# An antibody Fv against a YwqK family antitoxin

We start with an antibody Fv, a heavy and a light variable domain, for which the modelling finds no settled way of sitting on the target. That target is a YwqK family antitoxin from a Hydrogenedentes bacterium, possibly just one domain of it.

The target: MAAKKSKPAPFVKYHRDGTVWAKGQTVDGAPVGYWEWFRKDGVIMRSGYFDENGAQTGEWTTYNRNGDVYKVTSVKSKPPRPKRK

The starting design: VH: QVQLVQSGAEVKKPGSSVKVSCKASGGKSGALAVSWVRQAPGQGLEWMGWIDLLEDTINYAQKFQGRVIITADESSNTAYMELNSLKSEDTAVYYCAKLERLPIDAFSEHSPYVMDIWGQGTMVTVSS VL: DIVLTQTPLSLPVSLGDQASISCRSSQSVLSSNGDSLLHWYLQKPGQSPKLLIYKASDRASGVPDRFSGSGSGTDFTLKISRVEAEDLGVYFCSQSTHDYPITFGAGTKLELK

Here is the predicted structure of the unmutated complex.
């Protein structure tokens, strides 16, 4: 890790109809921290965490169409992605 | 354990329609995701489209856009594929396959899938 | 569309042989999280296709370890270390990455000499 970290930048992506698809944050283009994904009707579909290297980690939750927890998966870090430096 | 059972073989005339059902046993309600793939006699596999009730999405292969309608009934855990304006070239075995959702890419617009469980297939014969 | 080219299209073997099947993609099937979204299916005679390998190298449940997958990006290989009679049939590679159309290779028929 560099001695100084960039501030996380908010990230939002939209479905084709303009409703929110994903919310989270990035550091230097990599996803970090807590993220949420949404269906077109605004109901949360998935949530999960990325580590400092943009790898999936921790608990990932899938929600049914009513917004109730359907499945929780514990994700171990995968090998780091190729660097984009 | 999820199993997929499809409706029986059909013989159809050109210009007509066919609707094939695919009932999933097992799995949780509200999570059904099914792909439809066909195979003409002696030929390879051709993807037609998929429906995902969990993500609330439907996608069709361009070749079938306008002729295929994919639907699902959550209460009966059954998916359907209707193919309209049948031609002799549509003679094939039609498979449904359960979509298993792979880890999402943060920047992708859709979950990536693999087809882990396949139905037994439904022969549709279109003859003039 | 992503075109998958399988070689060979027909692979005659004796039982106990090693078999190797290639799948080449017209463009990368690598996701941004490092997964290669390339999968292998076996269709035994008279049966539905069955998933063998997903994400290039992960064996599906119940698949014997004599099946192994390798490769990344565009070039992929399925190997069978010792072919058994139950392994005969047609092998298809398939991709499910960022494009809406799922595509398949033309298939490789594994058959006895």
């Amino acid at each position: 890790m560099a001695a100084k970290k960039s501030k996380p930048a908010p990230f939002v992506k939209y479905h084709r109809d303009g409703t929110v698809w994903a919310k989270g944050q990035t550091v230097d283009g990599a996803p970090v921290g807590y993220w949420e994904w949404f269906r077109k009707d605004g109901v949360i579909m998935r949530s999960g965490y990325f580590d400092e290297n943009g790898a999936q980690t921790g608990e990932w939750t899938t929600y049914n169409r009513n917004g109730d927890v359907y499945k929780v998966t514990s994700v171990k870090s995968k090998p780091p992605r190729p660097k984009r430096k | 354990q999820v199993q997929l059972v499809q409706s029986g073989a059909e013989v159809k005339k050109p210009g007509s329609s066919v609707k094939v059902s695919c009932k999933a046993s097992g799995g949780k309600s509200g999570a059904l995701a099914v792909s439809w793939v066909r195979q003409a006699p002696g030929q390879g596999l051709e993807w037609m489209g998929w429906i995902d009730l969990l993500e609330d999405t439907i996608n069709y292969a361009q070749k079938f856009q306008g002729r295929v309608i994919i639907t699902a009934d959550e209460s009966s855990n059954t998916a359907y594929m209707e193919l309209n304006s049948l031609k002799s070239e549509d003679t094939a075995v039609y498979y449904c396959a359960k979509l298993e959702r792979l880890p999402i890419d943060a920047f992708s617009e859709h979950s990536p899938y693999v087809m882990d469980i396949w139905g037994q297939g439904t022969m549709v014969t279109v003859s003039s | 569309d992503i075109v998958l080219t399988q070689t060979p299209l027909s692979l005659p073997v004796s039982l106990g042989d090693q078999a190797s099947i290639s799948c080449r993609s017209s463009q990368s099937v690598l996701s941004s999280n490092g997964d290669s979204l390339l999968h292998w299916y076996l269709q035994k005679p008279g049966q539905s296709p069955k998933l063998l390998i997903y994400k290039a190298s992960d064996r599906a449940s119940g698949v014997p370890d004599r099946f192994s997958g390798s490769g990344s990006g565009t070039d992929f290989t399925l190997k069978i270390s010792r072919v058994e009679a139950e392994d005969l049939g047609v092998y298809f590679c398939s991709q499910s990455t960022h494009d809406y159309p799922i595509t398949f290779g033309a298939g490789t028929k594994l058959e006895l000499k």

Every structure and every effect on binding here is computed, and none has been tested by experiment. Numbering runs sequentially along each chain, with no antibody scheme. I call binder residues heavy or light, and each trial builds on the best so far, the working design.

## The heavy loops and CDR-L1

Trial 1 swaps heavy L54->K in CDR-H2 and heavy I104->A in CDR-H3. Without a settled pose, neither old residue has known partners. If we introduce both, the prediction is impaired binding. The pose stays uncertain, so contacts cannot tell us why.

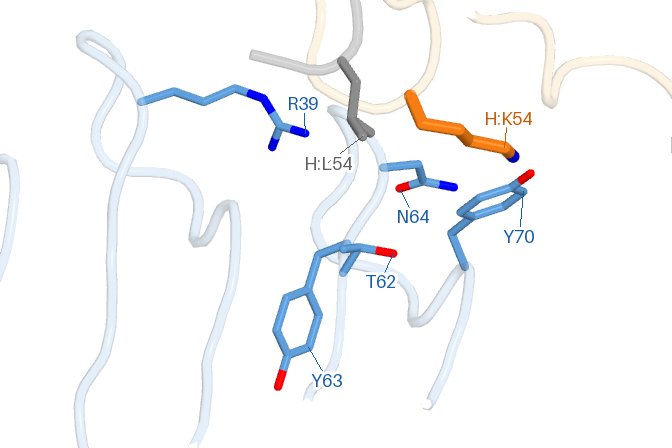
Heavy L54->K near target R39, N64 and Y70, with the old side chain gray, the new one orange and target residues blue. These views use one predicted model apiece and draw its polar contacts as dashes; a bond that most other predictions lack is treated as absent in the text.

Trial 2 swaps light S32->W in CDR-L1, again with no known partners. The predicted outcome for engaging the target is essentially no change. The tryptophan lies against target A30, P31 and P80 and hydrogen-bonds to the backbone of target G54. New contacts alone evidently need not help, and we keep the serine.

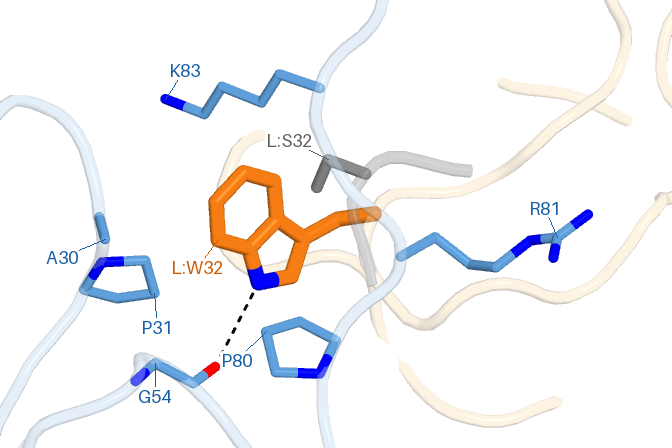
Light S32->W with target A30, P31, G54 and P80.

Trial 3 combines heavy L54->A with light G34->E, both lacking defined contacts. Versus the working design, this is predicted to be the weaker binder. No reliable pose emerges, though both losing variants so far remove heavy L54.

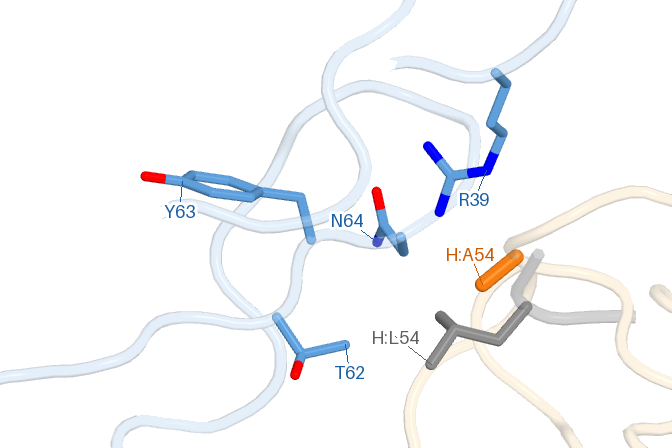
Heavy L54->A with target R39, T62, Y63 and N64.

Trial 4 takes heavy K28->R in CDR-H1 and heavy F107->G in CDR-H3, whose partners are also unknown. The computed verdict: destabilizing for binding. The placement remains unresolved. Trading a ring for flexible glycine is the more drastic swap, but we cannot separate the two.

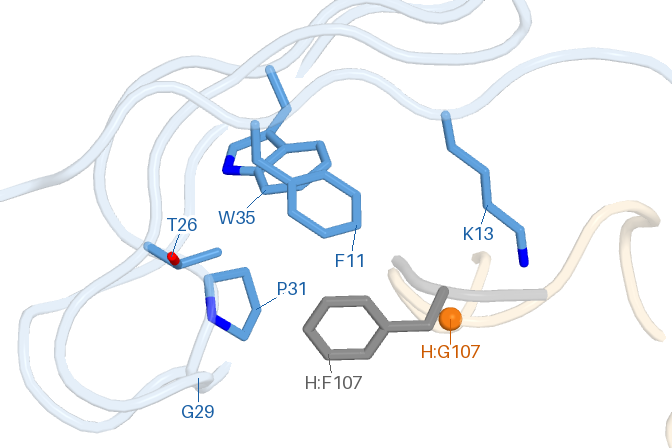
Heavy F107->G with target F11, T26, P31 and W35.

Trial 5 pairs heavy K28->M with light G34->Q, still without contacts to go on. If both go in, predicted binding stays about the same. Neither gains a dependable partner, and neither is kept.

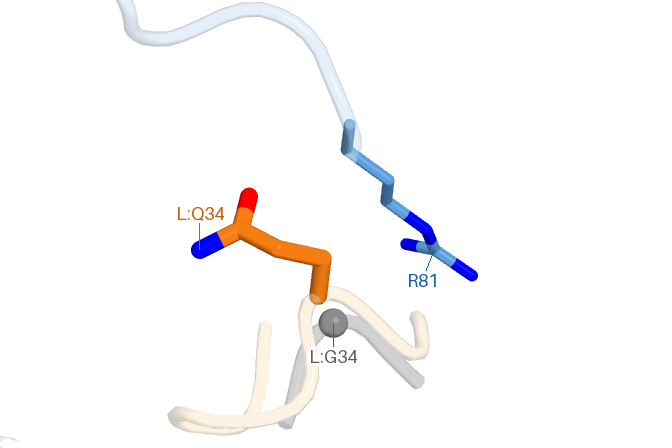
Light G34->Q with target R81.

Trial 6 tries light S32->P, at the same unplaced serine. The modelled outcome is again no real change. The pose stays unsettled and the serine remains. With tryptophan and proline both tolerated, this position seems to matter little so far.

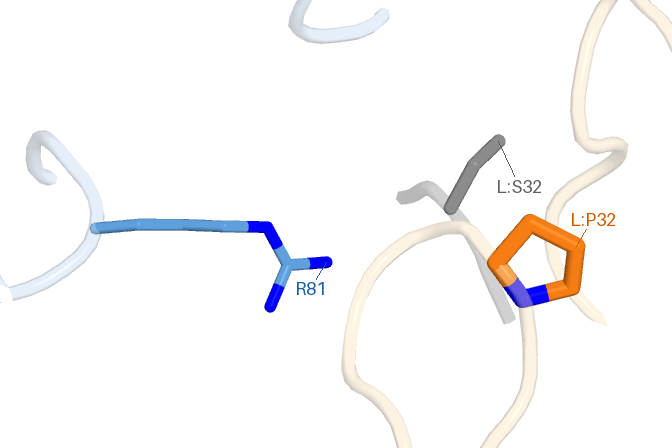
Light S32->P with target R81.

## CDR-H3 and its neighbouring loops

Trial 7 swaps heavy E109->L, replacing a CDR-H3 glutamate with no established contacts. Versus the working design, we expect an equally good binder. The leucine rests on target K13 and W21, but that hydrophobic contact apparently isn't enough, and we leave it behind.

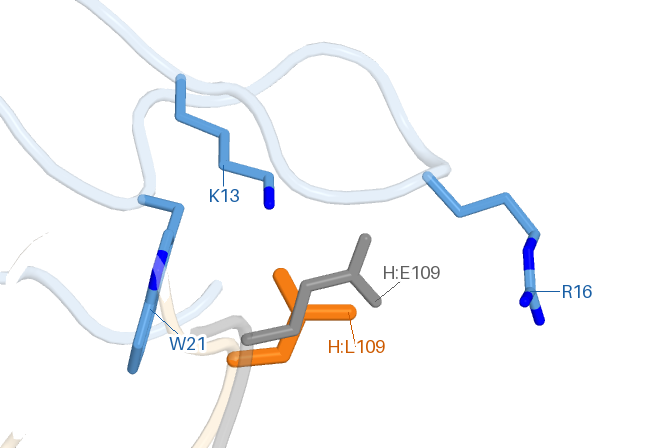
Heavy E109->L with target K13, R16 and W21.

Trial 8 combines heavy L53->T in CDR-H2 with heavy E109->Y, neither old residue having a known partner. The computed verdict: stabilizing for binding, so this becomes the working design. The backbone of heavy T53 hydrogen-bonds to target R65. Heavy Y109 lies on target K13 and W21, and also hydrogen-bonds to the backbone of target Y14. A ring with a polar tip may suit this patch better than leucine, though the threonine could share the credit.

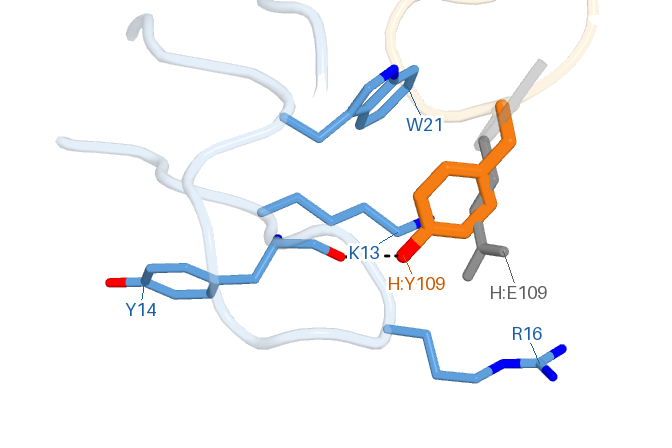
Heavy E109->Y with target K13, Y14 and W21.

Trial 9 swaps heavy D56->E and heavy S108->R. The aspartate forms a salt bridge with target R65, while the serine only grazes target W21. If we make both swaps, predicted binding improves, and we carry them forward. The glutamate lies against target R65 and forms salt bridges with both it and target R39, whereas the new arginine still just brushes target W21. The longer acid's reach is the likelier explanation, though it isn't tested alone.

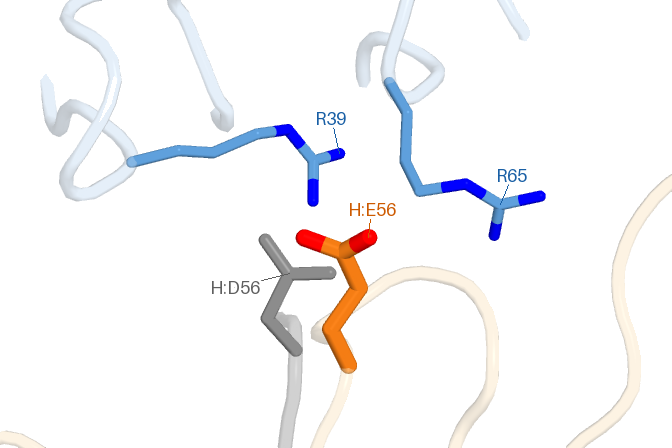
Heavy D56->E with target R39 and R65.

Trial 10 makes two conservative swaps, heavy L32->I in CDR-H1 and heavy T57->S in CDR-H2. Neither old residue touches the target consistently. The predicted outcome is an improvement, and both join the working design. The new residues have no lasting contacts either, so the interface doesn't explain this gain.

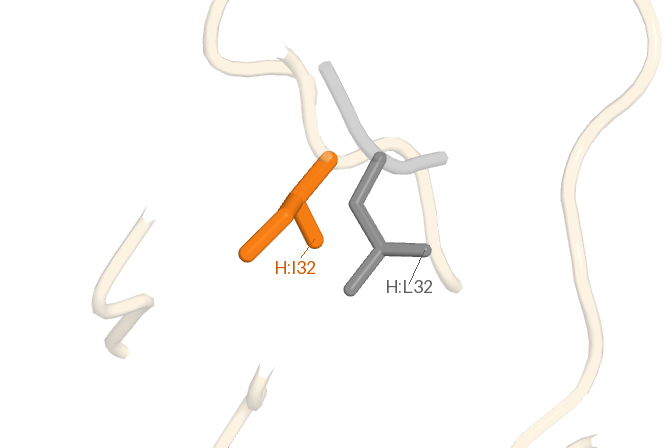
Heavy L32->I, with no target residue close enough to draw.

## Around the target's arginines and aromatic rings

Trial 11 swaps heavy E56->P and heavy S111->W. In the current model the glutamate rests against target R39 and R65, and the serine hydrogen-bonds to target R46. Versus the working design, this is predicted to be a much weaker binder. The proline loses touch with the target, and the tryptophan only skims target M45 and R46. Heavy E55 also loses its salt bridge to target R46, although heavy P103 settles against target Q56. Stripping polar partners from these arginines probably explains the cost.

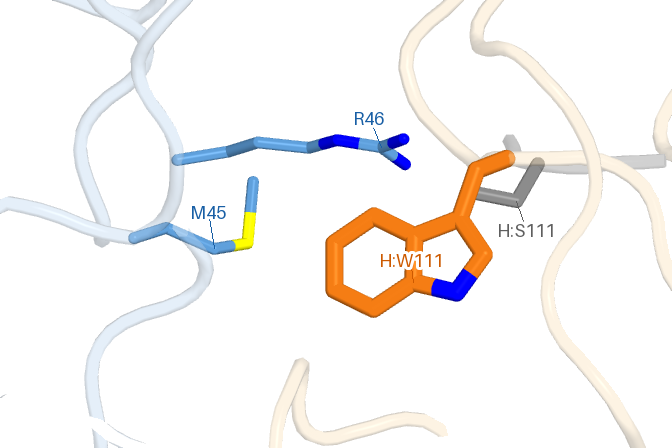
Heavy S111->W with target M45 and R46.

Trial 12 swaps heavy I104->E and heavy A106->F. The isoleucine sits on target W37, R46 and W60, with a backbone hydrogen bond to target Q56. The alanine nestles against target P31, W35 and F50, its backbone bonded to target W37. The computed verdict: strongly destabilizing. The glutamate holds no steady contact, the phenylalanine merely grazes target W21, W37 and F50, and heavy F107 leaves target T26. Heavy E56 regains a salt bridge to target R39, which doesn't compensate. Likely a charge suits this aromatic surface poorly, a ring overfills the alanine's space, or both.

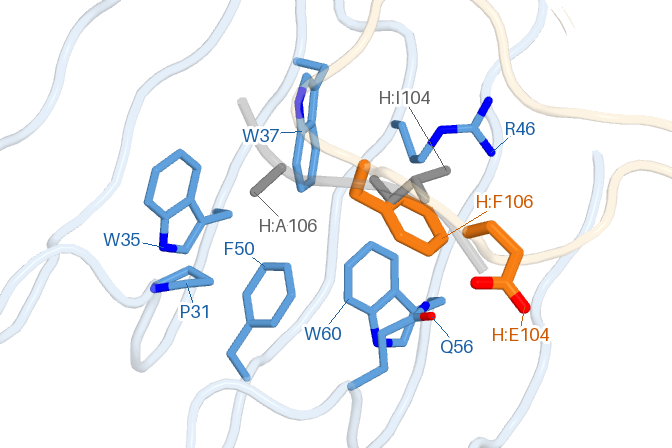
Heavy A106->F and I104->E with target P31, W35, W37, F50 and W60.

Trial 13 swaps heavy S29->E in CDR-H1, where the serine's backbone hydrogen-bonds to target Y70. If we introduce it, predicted binding hardly moves. The glutamate makes only glancing contact with target Y70, suggesting that bond is dispensable. The serine stays.

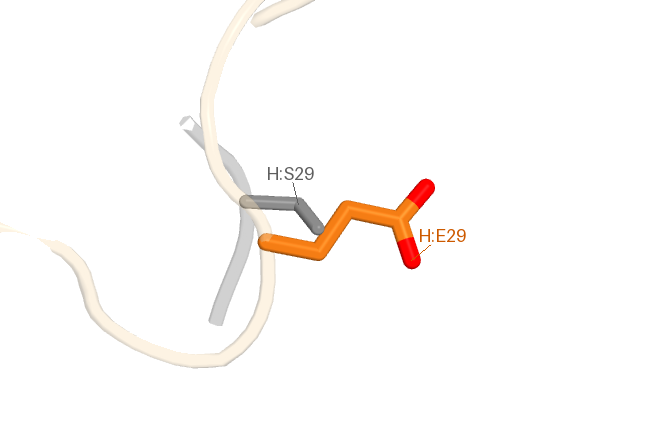
Heavy S29->E, with no target residue close enough to draw.

Trial 14 pairs heavy E56->Q with heavy Y109->L. The glutamate contacts target R39 and R65, and the tyrosine contacts target K13, W21 and the Y14 backbone. The predicted outcome is a large loss. The pose shifts, the glutamine keeps only target R65, and the leucine scarcely reaches target W21. Losing either the charge or the tyrosine's anchoring could be responsible. Leucine was neutral in trial 7, but there it replaced glutamate in a design with no settled pose.

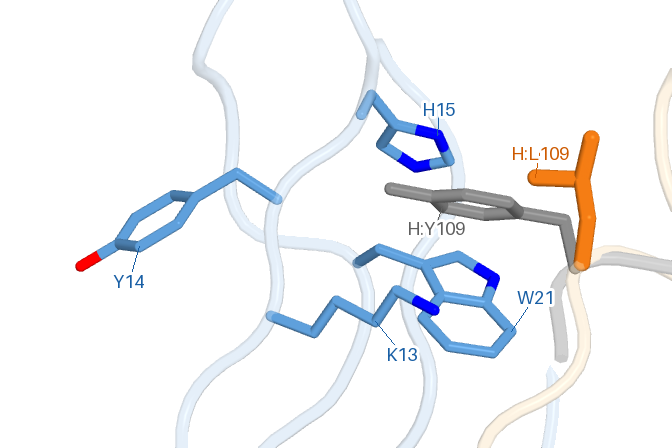
Heavy Y109->L with target K13, Y14, H15 and W21.

## CDR-H3 and the flanking contacts

Trial 15 swaps heavy P103->Y, where the proline lightly touches target Q56. Versus the working design, this is predicted to be the stronger binder, and we adopt it. The tyrosine touches target Q56 just as lightly, but neighbouring heavy I104 now presses against that residue. The benefit may be indirect, with removal of the rigid proline letting the loop settle.

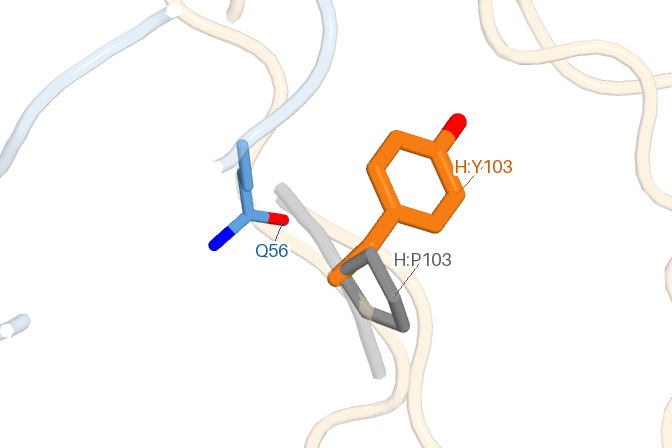
Heavy P103->Y with target Q56.

Trial 16 swaps heavy F107->I and light N33->R. The phenylalanine spans target F11, T26, P31 and W35, with a backbone hydrogen bond to target K13. The asparagine's backbone bonds to target R81. The computed verdict: destabilizing. The isoleucine keeps the backbone bond and target F11 and W35, but loses the rest. The arginine only brushes target R81 and K83, and heavy L54 slips off target N64. Reduced coverage and neighbouring positive charges are both plausible causes.

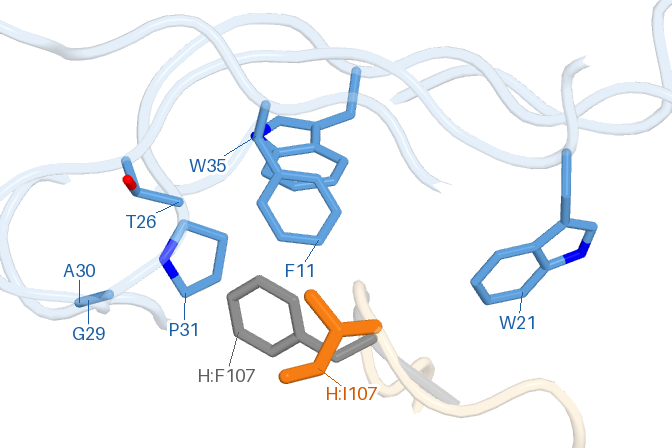
Heavy F107->I with target F11, T26, P31 and W35.

Trial 17 swaps heavy L54->I and heavy A106->I. The leucine lies on target N64 and Y70, its backbone bonded to target R39. The alanine sits against target P31, W35 and F50, bonded to target W37. If both go in, predicted binding is severely impaired. Heavy I54 keeps its backbone bond but turns to target T62. Heavy I106 keeps the packing but loses its backbone bond, and heavy F107 loses target K13, T26 and P31. Extra bulk at heavy 106 probably displaces the loop, though the other swap may contribute.

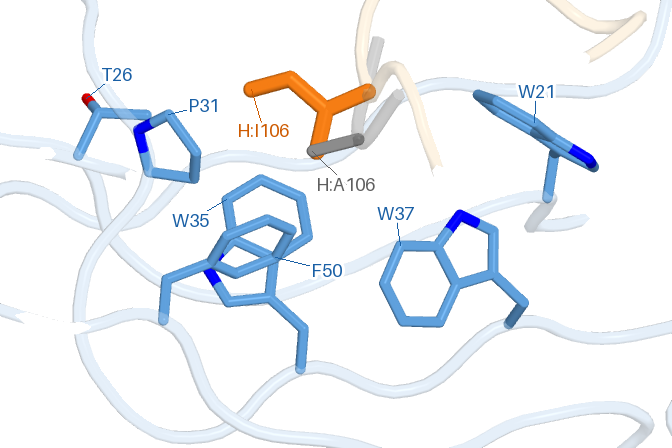
Heavy A106->I with target P31, W35, W37 and F50.

## The interface as a whole

The best design overall comes from trial 15. It carries heavy L32->I, L53->T, D56->E, T57->S, P103->Y, S108->R and E109->Y, with the light chain unchanged. It has a confidently modelled interface and is predicted to bind far better than the start.

Its sequence: VH: QVQLVQSGAEVKKPGSSVKVSCKASGGKSGAIAVSWVRQAPGQGLEWMGWIDTLEESINYAQKFQGRVIITADESSNTAYMELNSLKSEDTAVYYCAKLERLYIDAFRYHSPYVMDIWGQGTMVTVSS VL: DIVLTQTPLSLPVSLGDQASISCRSSQSVLSSNGDSLLHWYLQKPGQSPKLLIYKASDRASGVPDRFSGSGSGTDFTLKISRVEAEDLGVYFCSQSTHDYPITFGAGTKLELK

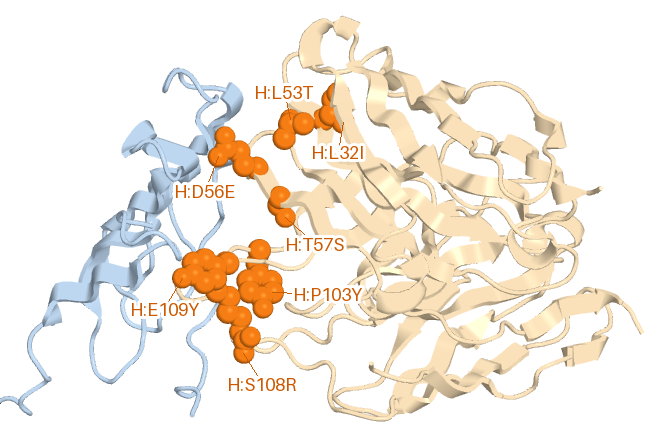
The final complex, with the target pale blue, the binder pale orange and side chains that differ from the start as orange spheres.

So what does this target want? The predictions favor a CDR-H3 fitted closely to its aromatic surface: hydrophobic heavy I104 on target W37 and W60, small heavy A106 beside target W35 and F50, and heavy F107's ring across target F11 and P31. Heavy Y109 adds a ring on target W21 and a hydrogen bond, and tyrosine is preferred to proline at heavy 103.

They also favor acids facing the target's arginines: heavy E55 at target R46, heavy E56 at target R39 and R65, and framework heavy E74 at target R65. Leucine suits heavy 54, against target N64 and Y70.

They argue against bulk at heavy 106 or 111, losing the acid at heavy 56, shrinking the rings at heavy 107 and 109, and replacing heavy L54 or I104. Those warnings all come from paired swaps, so the blame on any single position remains an inference.